The binder, a nanobody, covered a patch of strands and an adjoining loop on a T9SS type A sorting domain-containing protein from Chitinophagaceae. The strands offered hydrophobic side chains interspersed with polar and charged ones, and the loop ran through valine, threonine, glycine and lysine. Every structure and binding outcome described here was computed, not measured.

Target sequence: MLDHVLNYPNPFTTRTTFWFDHNRPGQELQVNISIYTVTGKLVKTLRSTIISPGTRSNEVEWNGRDEYGSKIGRGVYIYRLSVRTSDGQQAHKMEKLYIL

Starting nanobody: QVQLVESGGGSVQAGGSLRLSCAASGYIDSILAMGWFRQAPGKEREGVAALIPLVGNTYYADSVKGRFTVSLDNAKNTVYLQMNSLKPEDTALYYCAANVRGLDNALDPSQYDYWGQGTQVTVSA

Co-folded model of the target and the binder:
Amino acid sequence: MLDHVLNYPNPFTTRTTFWFDHNRPGQELQVNISIYTVTGKLVKTLRSTIISPGTRSNEVEWNGRDEYGSKIGRGVYIYRLSVRTSDGQQAHKMEKLYIL
Amino acid sequence: QVQLVESGGGSVQAGGSLRLSCAASGYIDSILAMGWFRQAPGKEREGVAALIPLVGNTYYADSVKGRFTVSLDNAKNTVYLQMNSLKPEDTALYYCAANVRGLDNALDPSQYDYWGQGTQVTVSA
């Protein structure tokens, strides 16, 4: 189960870190974060494989830049944080983030 | 998977009003956008209105601006299309659709992943 999905700082100016709670301590987690404009257009995908020894992870960071390295504009964005476990379970959550 | 069920279609005289409903179920937390589309006989399916649930942004075809309003009831996971000042050219089968992958045009039917069965709207002169 995936819970308490957020990014901190939020709002942010230069960088933010994604946080989530899970129930798979010590298990390999495939984390995928897709970031969209408020019109639904995909601007960045962050992919990471982590091993979280506890029930909370904060290992994925974003610098506010799109796939081409350009700093994207101030405002509200949508992100989907997805986690796939080594036993094939998957969960996701959508949240807002704010860039100053 | 996402299931969508439309209701509220019917027959009305020109100048009248109808409210369409689209109840969403299944993996609804995956929905990035909800759209209303319509198809008249012999015509291509076209975008009418769309909404981004998480942020509340709305989009409308030029032909319906000022007459139609899309809204969301989060508690019921239901999107509405309020249709006022109806015209005979609004006669069509109306569909609700959902996008889960991302899109760059909220009124483009080819960018939607899940579809309802449709509800008929008929507007008499």

Residues are numbered sequentially along each chain, not by an antibody scheme. In the starting model, the binder's CDR1 met the target's Y36, G40, I78, R80 and H92. CDR2 lay against the target's V38, T39, I78 and M94 to K96, while CDR3 made backbone hydrogen bonds to its G40, K41 and R80. All replacements were in the binder, and each mutant was built from the incumbent, the best design up to that point.

## Mutant 1

Relative to the starting design, I52→T + L54→V + Y59→Q was predicted to make a far better binder. I52 had only grazed the target, whereas threonine packed against the target's V38 and T39 and hydrogen-bonded to the V38 backbone. A small polar side chain plausibly suited this exposed loop backbone, though no replacement was tested alone. V54 kept the target's I78 and M94 but lost E95 and K96, and Q59 rested on T39 as tyrosine had. The binder's D29 also gained a backbone hydrogen bond to the target's H92. This mutant became the incumbent.

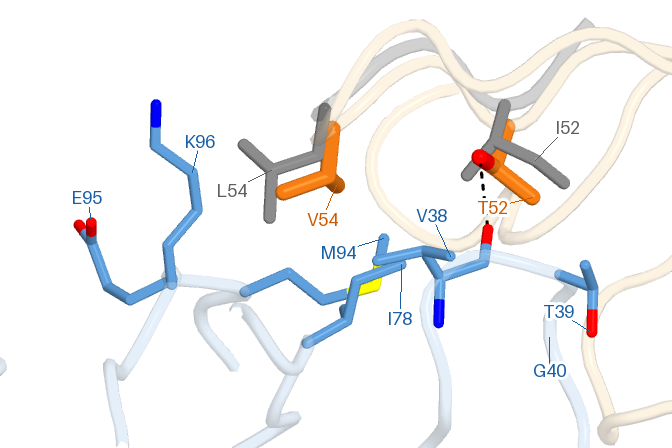
L54→V and I52→T beside the target's V38, T39, I78 and M94, with old side chains gray, new ones orange and target residues blue. These views use one predicted model apiece and draw its polar contacts as dashes; only those that persist from model to model count as bonds in the text.

## Mutant 2

The predicted change in binding for Y27→L + D29→F + Q59→G was a large decrease. The binder's Y27 and D29 had both hydrogen-bonded to the target's H92, and Q59 had leaned on its T39. The mutant could not be placed reliably on the target, so the responsible replacement remained unknown.

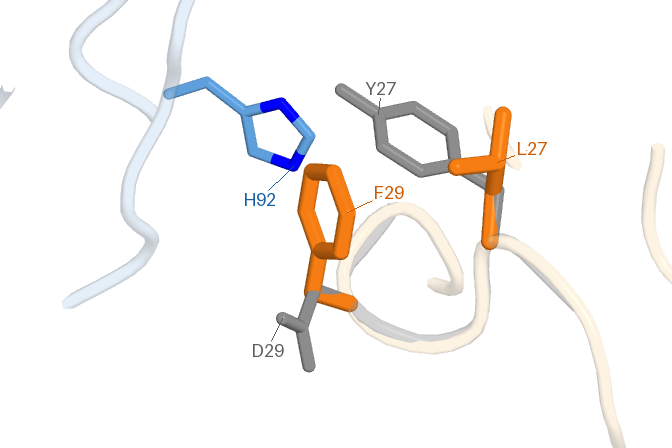
D29→F and Y27→L near the target's H92, laid onto the earlier design's pose.

## Mutant 3

The computed binding outlook for A33→V was positive. Alanine in this CDR1 position had made no steady contact, and valine only brushed the target's T39 and G40, while the binder's T52 stopped packing on T39. These contacts did not explain the gain, though the extra bulk may have steadied the binder's own loops. V33 joined the incumbent.

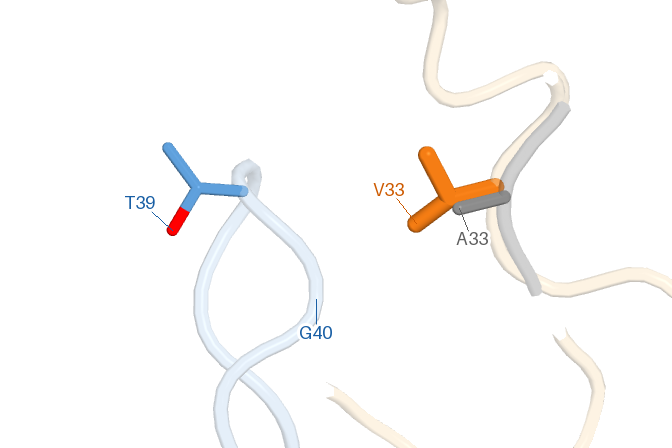
A33→V beside the target's T39 and G40.

## Mutant 4

Compared with the incumbent, Y27→S + V55→F + L103→Y gave a far poorer predicted binder. The binder's Y27 had rested on the target's H92, V55 had sat among V38, I78 and K96, and L103 had bonded backbone to backbone with G40. No dependable model of the complex emerged. The new aromatic rings may have crowded the interface, but their effects could not be separated.

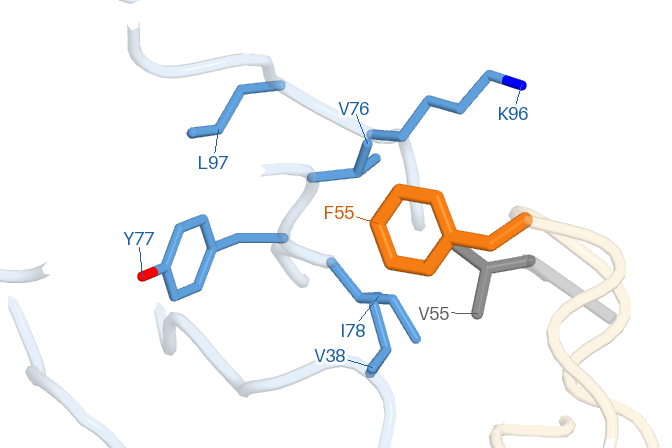
V55→F among the target's V38, V76, I78 and K96.

## Mutant 5

For L103→I, the predicted binding was essentially unchanged. Isoleucine kept this CDR3 residue's backbone hydrogen bond to the target's G40, added one to K41 and packed against G40. A main-chain pairing would be expected to tolerate so similar a side chain. The incumbent kept leucine.

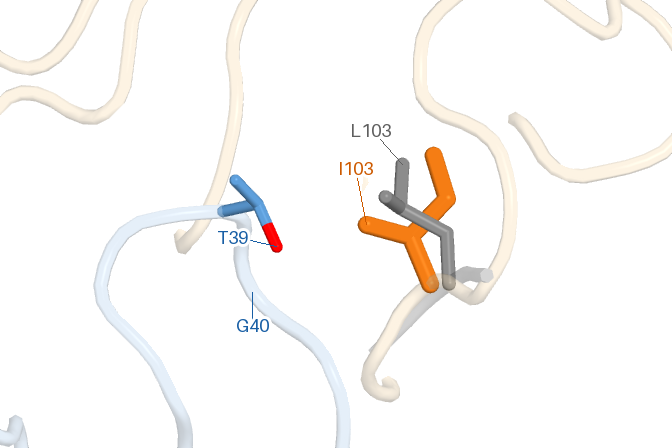
L103→I next to the target's T39 and G40.

## Mutant 6

The modelled outlook for V55→I + N57→S + L103→Q was strongly negative. Yet each new residue added contacts: I55 reached the target's V76 as well as V38, I78 and K96, S57 hydrogen-bonded to the V38 backbone, and Q103 bonded to the backbones of T39 and K41 as well as G40. The binder's L32, however, lost its packing on the target's I78. That hydrophobic contact may have been worth more than the additions.

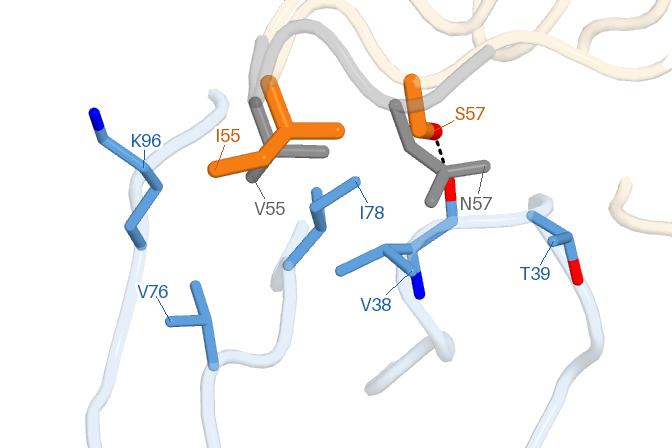
V55→I and N57→S near the target's V38, T39, V76 and I78.

## Mutant 7

S30→G was predicted to yield a binder equivalent to the incumbent. Serine in this CDR1 position had hydrogen-bonded to the target's R80 through its backbone, and glycine did the same, suggesting that the side chain was dispensable. The replacement was not carried forward.

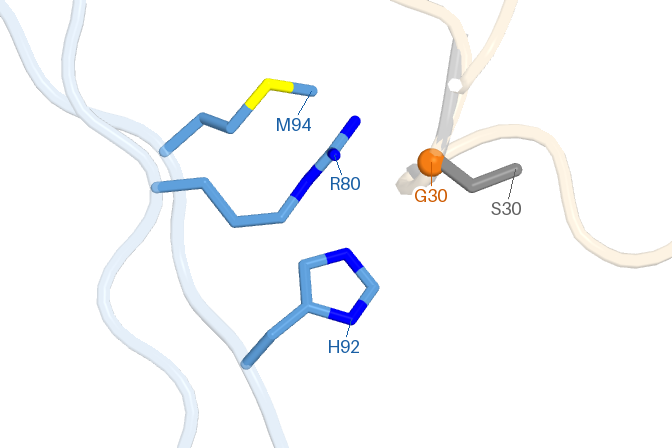
S30→G near the target's R80, H92 and M94.

## Mutant 8

The computed effect of D29→N + L103→D on binding was a steep decrease. The binder's D29 had made a backbone hydrogen bond to the target's H92, and L103 one to G40, but the mutant found no convincing position on the target. Aspartate put a charge where a hydrophobic side chain had been, a possible cause that this pair alone could not establish.

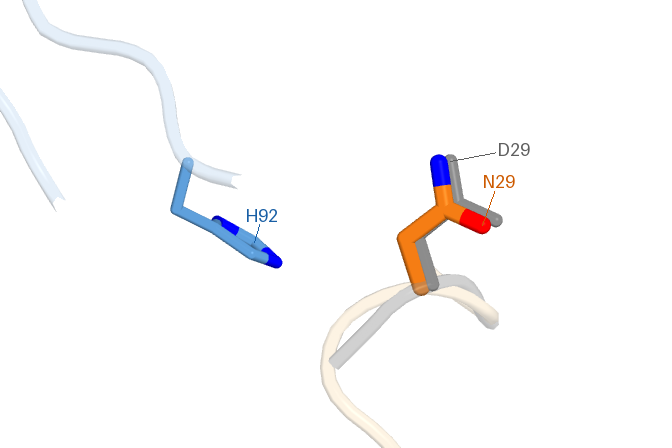
D29→N near the target's H92, laid onto the earlier design's pose.

## Mutant 9

The predicted outlook for Y27→T + V54→I was favorable. Threonine gave up the tyrosine's packing on the target's H92 and made no lasting contact of its own. Isoleucine covered the target's I78, M94 and K96, as valine had by then, and extended to E95. Fuller coverage of this largely hydrophobic patch was a plausible reason, although T27 may also have contributed. Both replacements entered the incumbent.

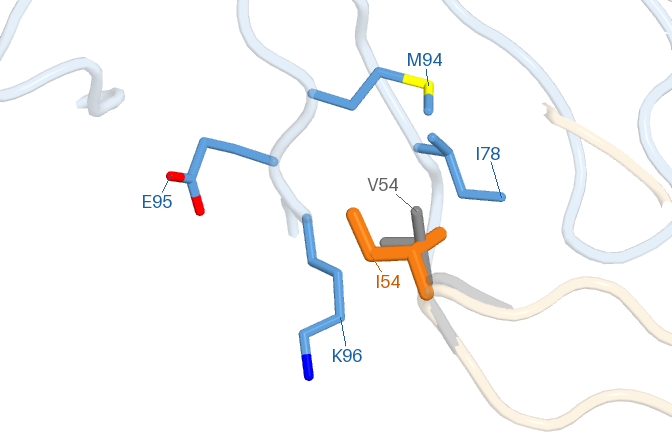
V54→I against the target's I78, M94, E95 and K96.

## Mutant 10

Against the new incumbent, I54→L + G102→N made a poorer predicted binder. Leucine touched the same target residues as isoleucine. G102 in CDR3 had scarcely met the target's Y36 and G40, whereas asparagine packed on Y36 and L42, and the binder's R101 gained a backbone hydrogen bond to Y36. The contacts did not account for the decline. Either the different branching at 54 or the loss of glycine's flexibility could have been responsible.

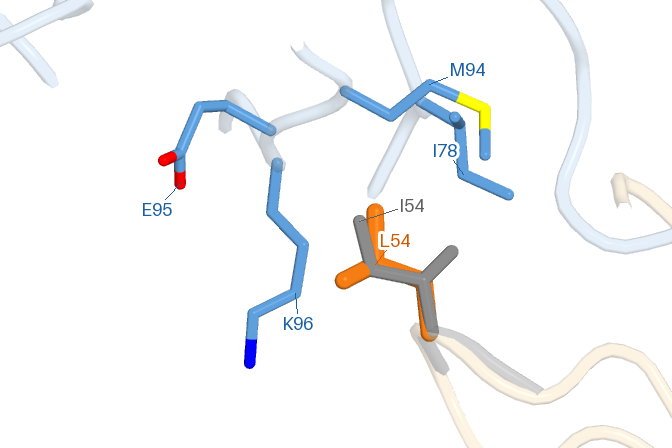
I54→L against the target's I78, M94, E95 and K96.

## Mutant 11

The expected change in binding for S30→T + L32→F + R101→Y was a large decrease. T30 packed on the target's H92 but lacked serine's backbone bond to R80. F32 added the target's M94 to leucine's contacts with Y36, G40 and I78, and Y101 lay on R80 where arginine had only skimmed Y36. Meanwhile the binder's T52 lost both its hydrogen bond and its packing with the target's V38. The bulkier residues may have shifted the binder off these anchors.

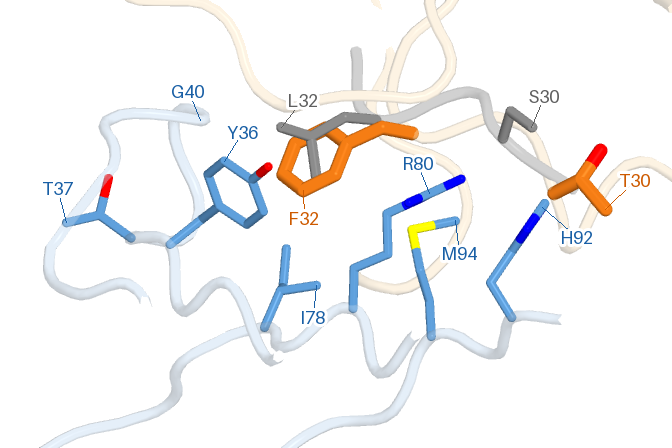
L32→F and S30→T near the target's Y36, G40, I78, R80, H92 and M94.

## Mutant 12

The computed outlook for L32→N + L103→Q + D104→H was very unfavorable. The binder's L32 had packed on the target's Y36, G40 and I78, L103 had paired with the backbone of G40 and K41, and D104 had lightly touched K41. The mutant's placement was too uncertain to read contacts from. Trading both leucines for polar amides may have weakened the hydrophobic part of the interface.

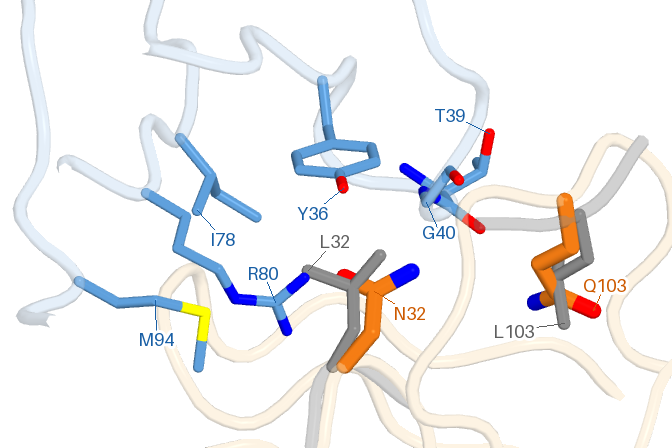
L32→N and L103→Q near the target's Y36, T39, G40 and I78, laid onto the earlier design's pose.

## Mutant 13

Relative to the incumbent, I54→Y was predicted to make a poorer binder. Tyrosine retained the contacts with the target's I78, M94, E95 and K96 and added a hydrogen bond to the M94 backbone. Since this was the only replacement, the patch apparently suited compact isoleucine better than a large ring, even one bringing an extra bond.

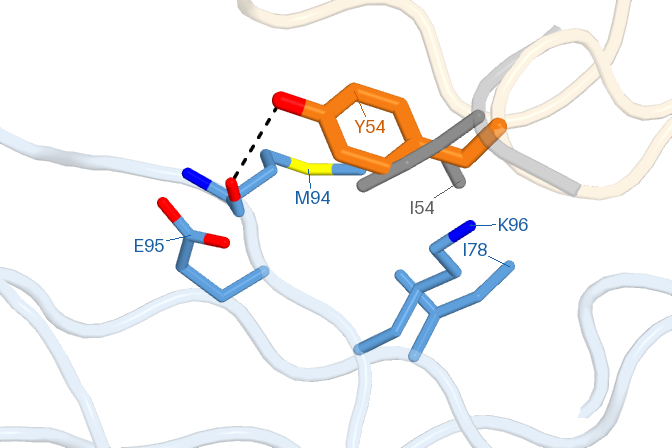
I54→Y against the target's I78, M94, E95 and K96.

## Mutant 14

The predicted change for I31→D + T52→K + D104→S was a sharp fall in binding. The binder's I31 and D104 had been marginal contacts of the target's M94 and K41 respectively, while T52 had packed and hydrogen-bonded at V38. No trustworthy pose was obtained. A long, charged lysine seemed ill suited to threonine's place, though new charge at 31 could also have hurt.

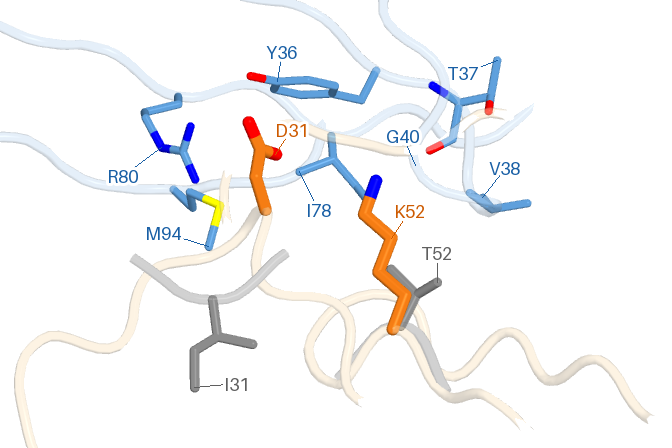
I31→D and T52→K near the target's V38, I78 and M94, laid onto the earlier design's pose.

## Mutant 15

The modelled binding outlook for S30→Y was neutral. Tyrosine preserved serine's backbone bond to the target's R80, and it also packed against and hydrogen-bonded to H92. Those additions brought no evident benefit, and serine stayed.

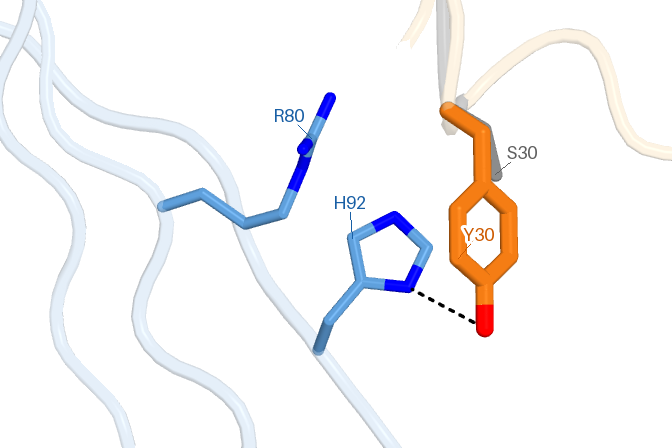
S30→Y beside the target's R80 and H92.

## Mutant 16

Compared with the incumbent, L32→Y + T52→M + N57→M produced a far poorer predicted binder. The binder's L32 had lain on the target's Y36, G40 and I78, with T52 and N57 both against V38. The mutant had no credible modelled pose. All three side chains grew, and methionine could not supply threonine's hydrogen bond, so crowding and the loss of that bond were both possible causes.

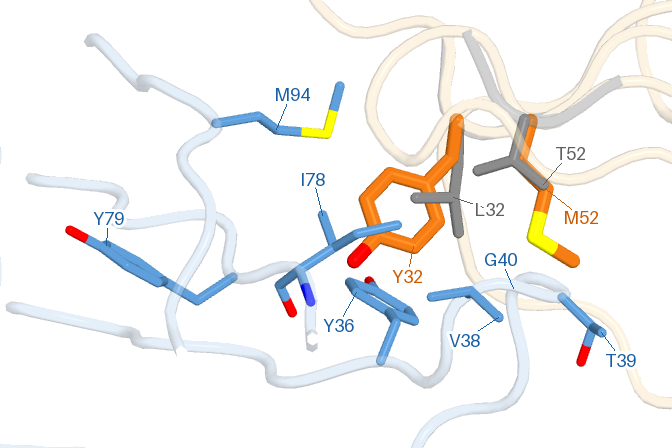
L32→Y and T52→M near the target's Y36, V38, G40 and I78, laid onto the earlier design's pose.

## Mutant 17

For S30→L, the computed binding showed no real change. Leucine kept the backbone bond to the target's R80 and packed on H92, to which the binder's D29 gained a hydrogen bond. As with glycine and tyrosine, the backbone at 30 appeared to matter more than its side chain. The incumbent stood.

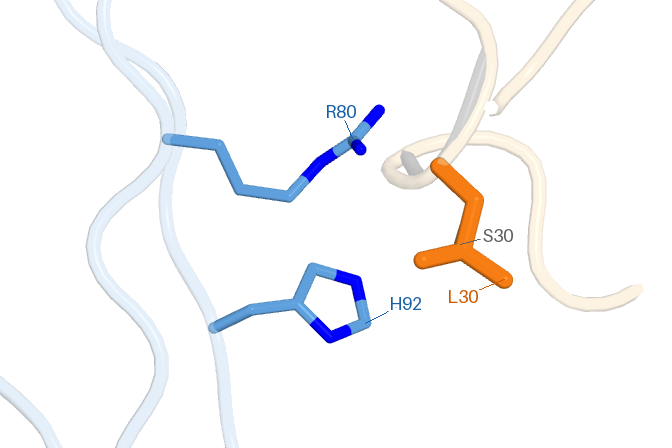
S30→L beside the target's R80 and H92.

## Mutant 18

The predicted outlook for N57→Y + L103→I was neutral. Y57 extended asparagine's packing on the target's V38 to T39, and I103 kept the backbone bonds to G40 and K41 while packing on G40. Because L103→I had been neutral alone, position 57 seemed to have room for a ring without profiting from it. Neither replacement was kept.

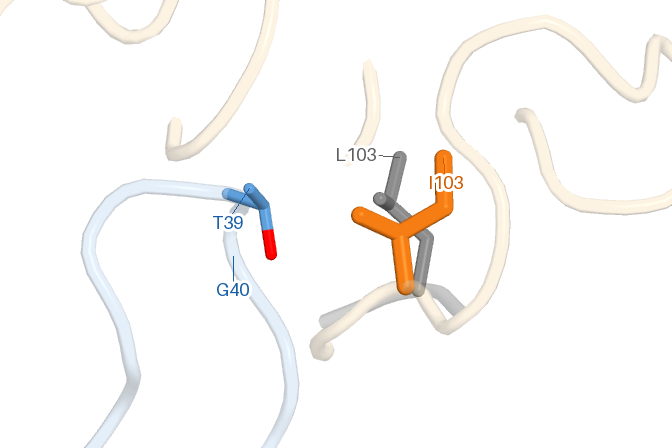
L103→I next to the target's T39 and G40.

## Mutant 19

D29→N was predicted to bind about as well as the incumbent and was not adopted. The backbone hydrogen bond to the target's H92 survived, so the negative charge appeared unnecessary. This pointed to L103→D as the likelier cause of mutant 8's decline, although that mutant was built on an earlier incumbent.

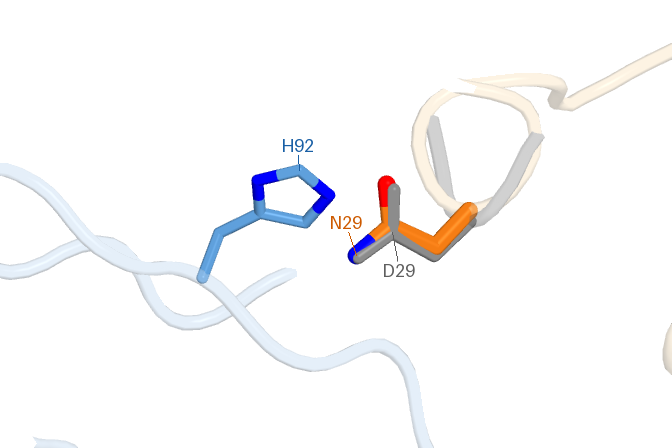
D29→N beside the target's H92.

## What the predictions favored

The best design overall was mutant 9, which differed from the start by Y27→T + A33→V + I52→T + L54→I + Y59→Q. It had a confidently modelled interface and was predicted to bind far better than the starting nanobody.

Final sequence: QVQLVESGGGSVQAGGSLRLSCAASGTIDSILVMGWFRQAPGKEREGVAALTPIVGNTQYADSVKGRFTVSLDNAKNTVYLQMNSLKPEDTALYYCAANVRGLDNALDPSQYDYWGQGTQVTVSA

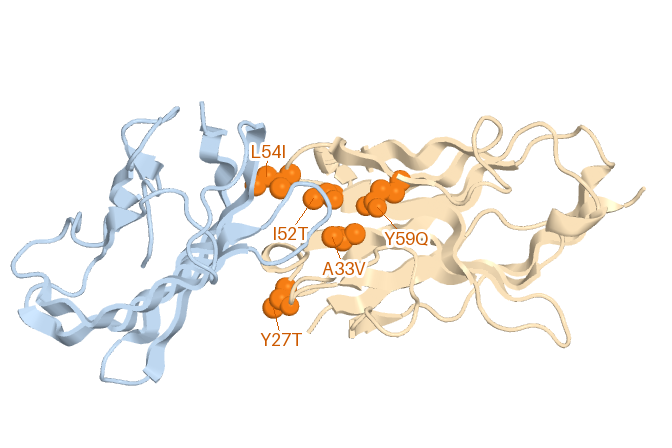
The final complex, with the target pale blue, the binder pale orange and side chains that differ from the start as orange spheres.

The predictions favored moderately sized aliphatic side chains around the target's I78: the binder's L32 toward Y36 and G40, I54 toward M94 to K96, and V55 toward V38. At the target's loop they favored a small hydroxyl-bearing residue, T52, bonded to the V38 backbone, with N57 and Q59 resting on V38 and T39. Valine was preferred to alanine at binder position 33, despite little contact.

The main polar anchors otherwise used the binder's backbone: D29 to the target's H92, S30 and V100 to R80, and L103 to G40 and K41. Position 29 tolerated asparagine, 30 accepted glycine, leucine or tyrosine, and 103 accepted leucine or isoleucine.

The predictions argued against tyrosine at binder position 54. They also cautioned against aromatic or polar residues at 32 and 103, long side chains at 52 and larger ones at 55, though these were tried only in combinations. Extra contacts alone did not reliably improve predicted binding, and mutants that disturbed the packing of the binder's L32 on the target's I78, or the bond from T52 to V38, fared far worse.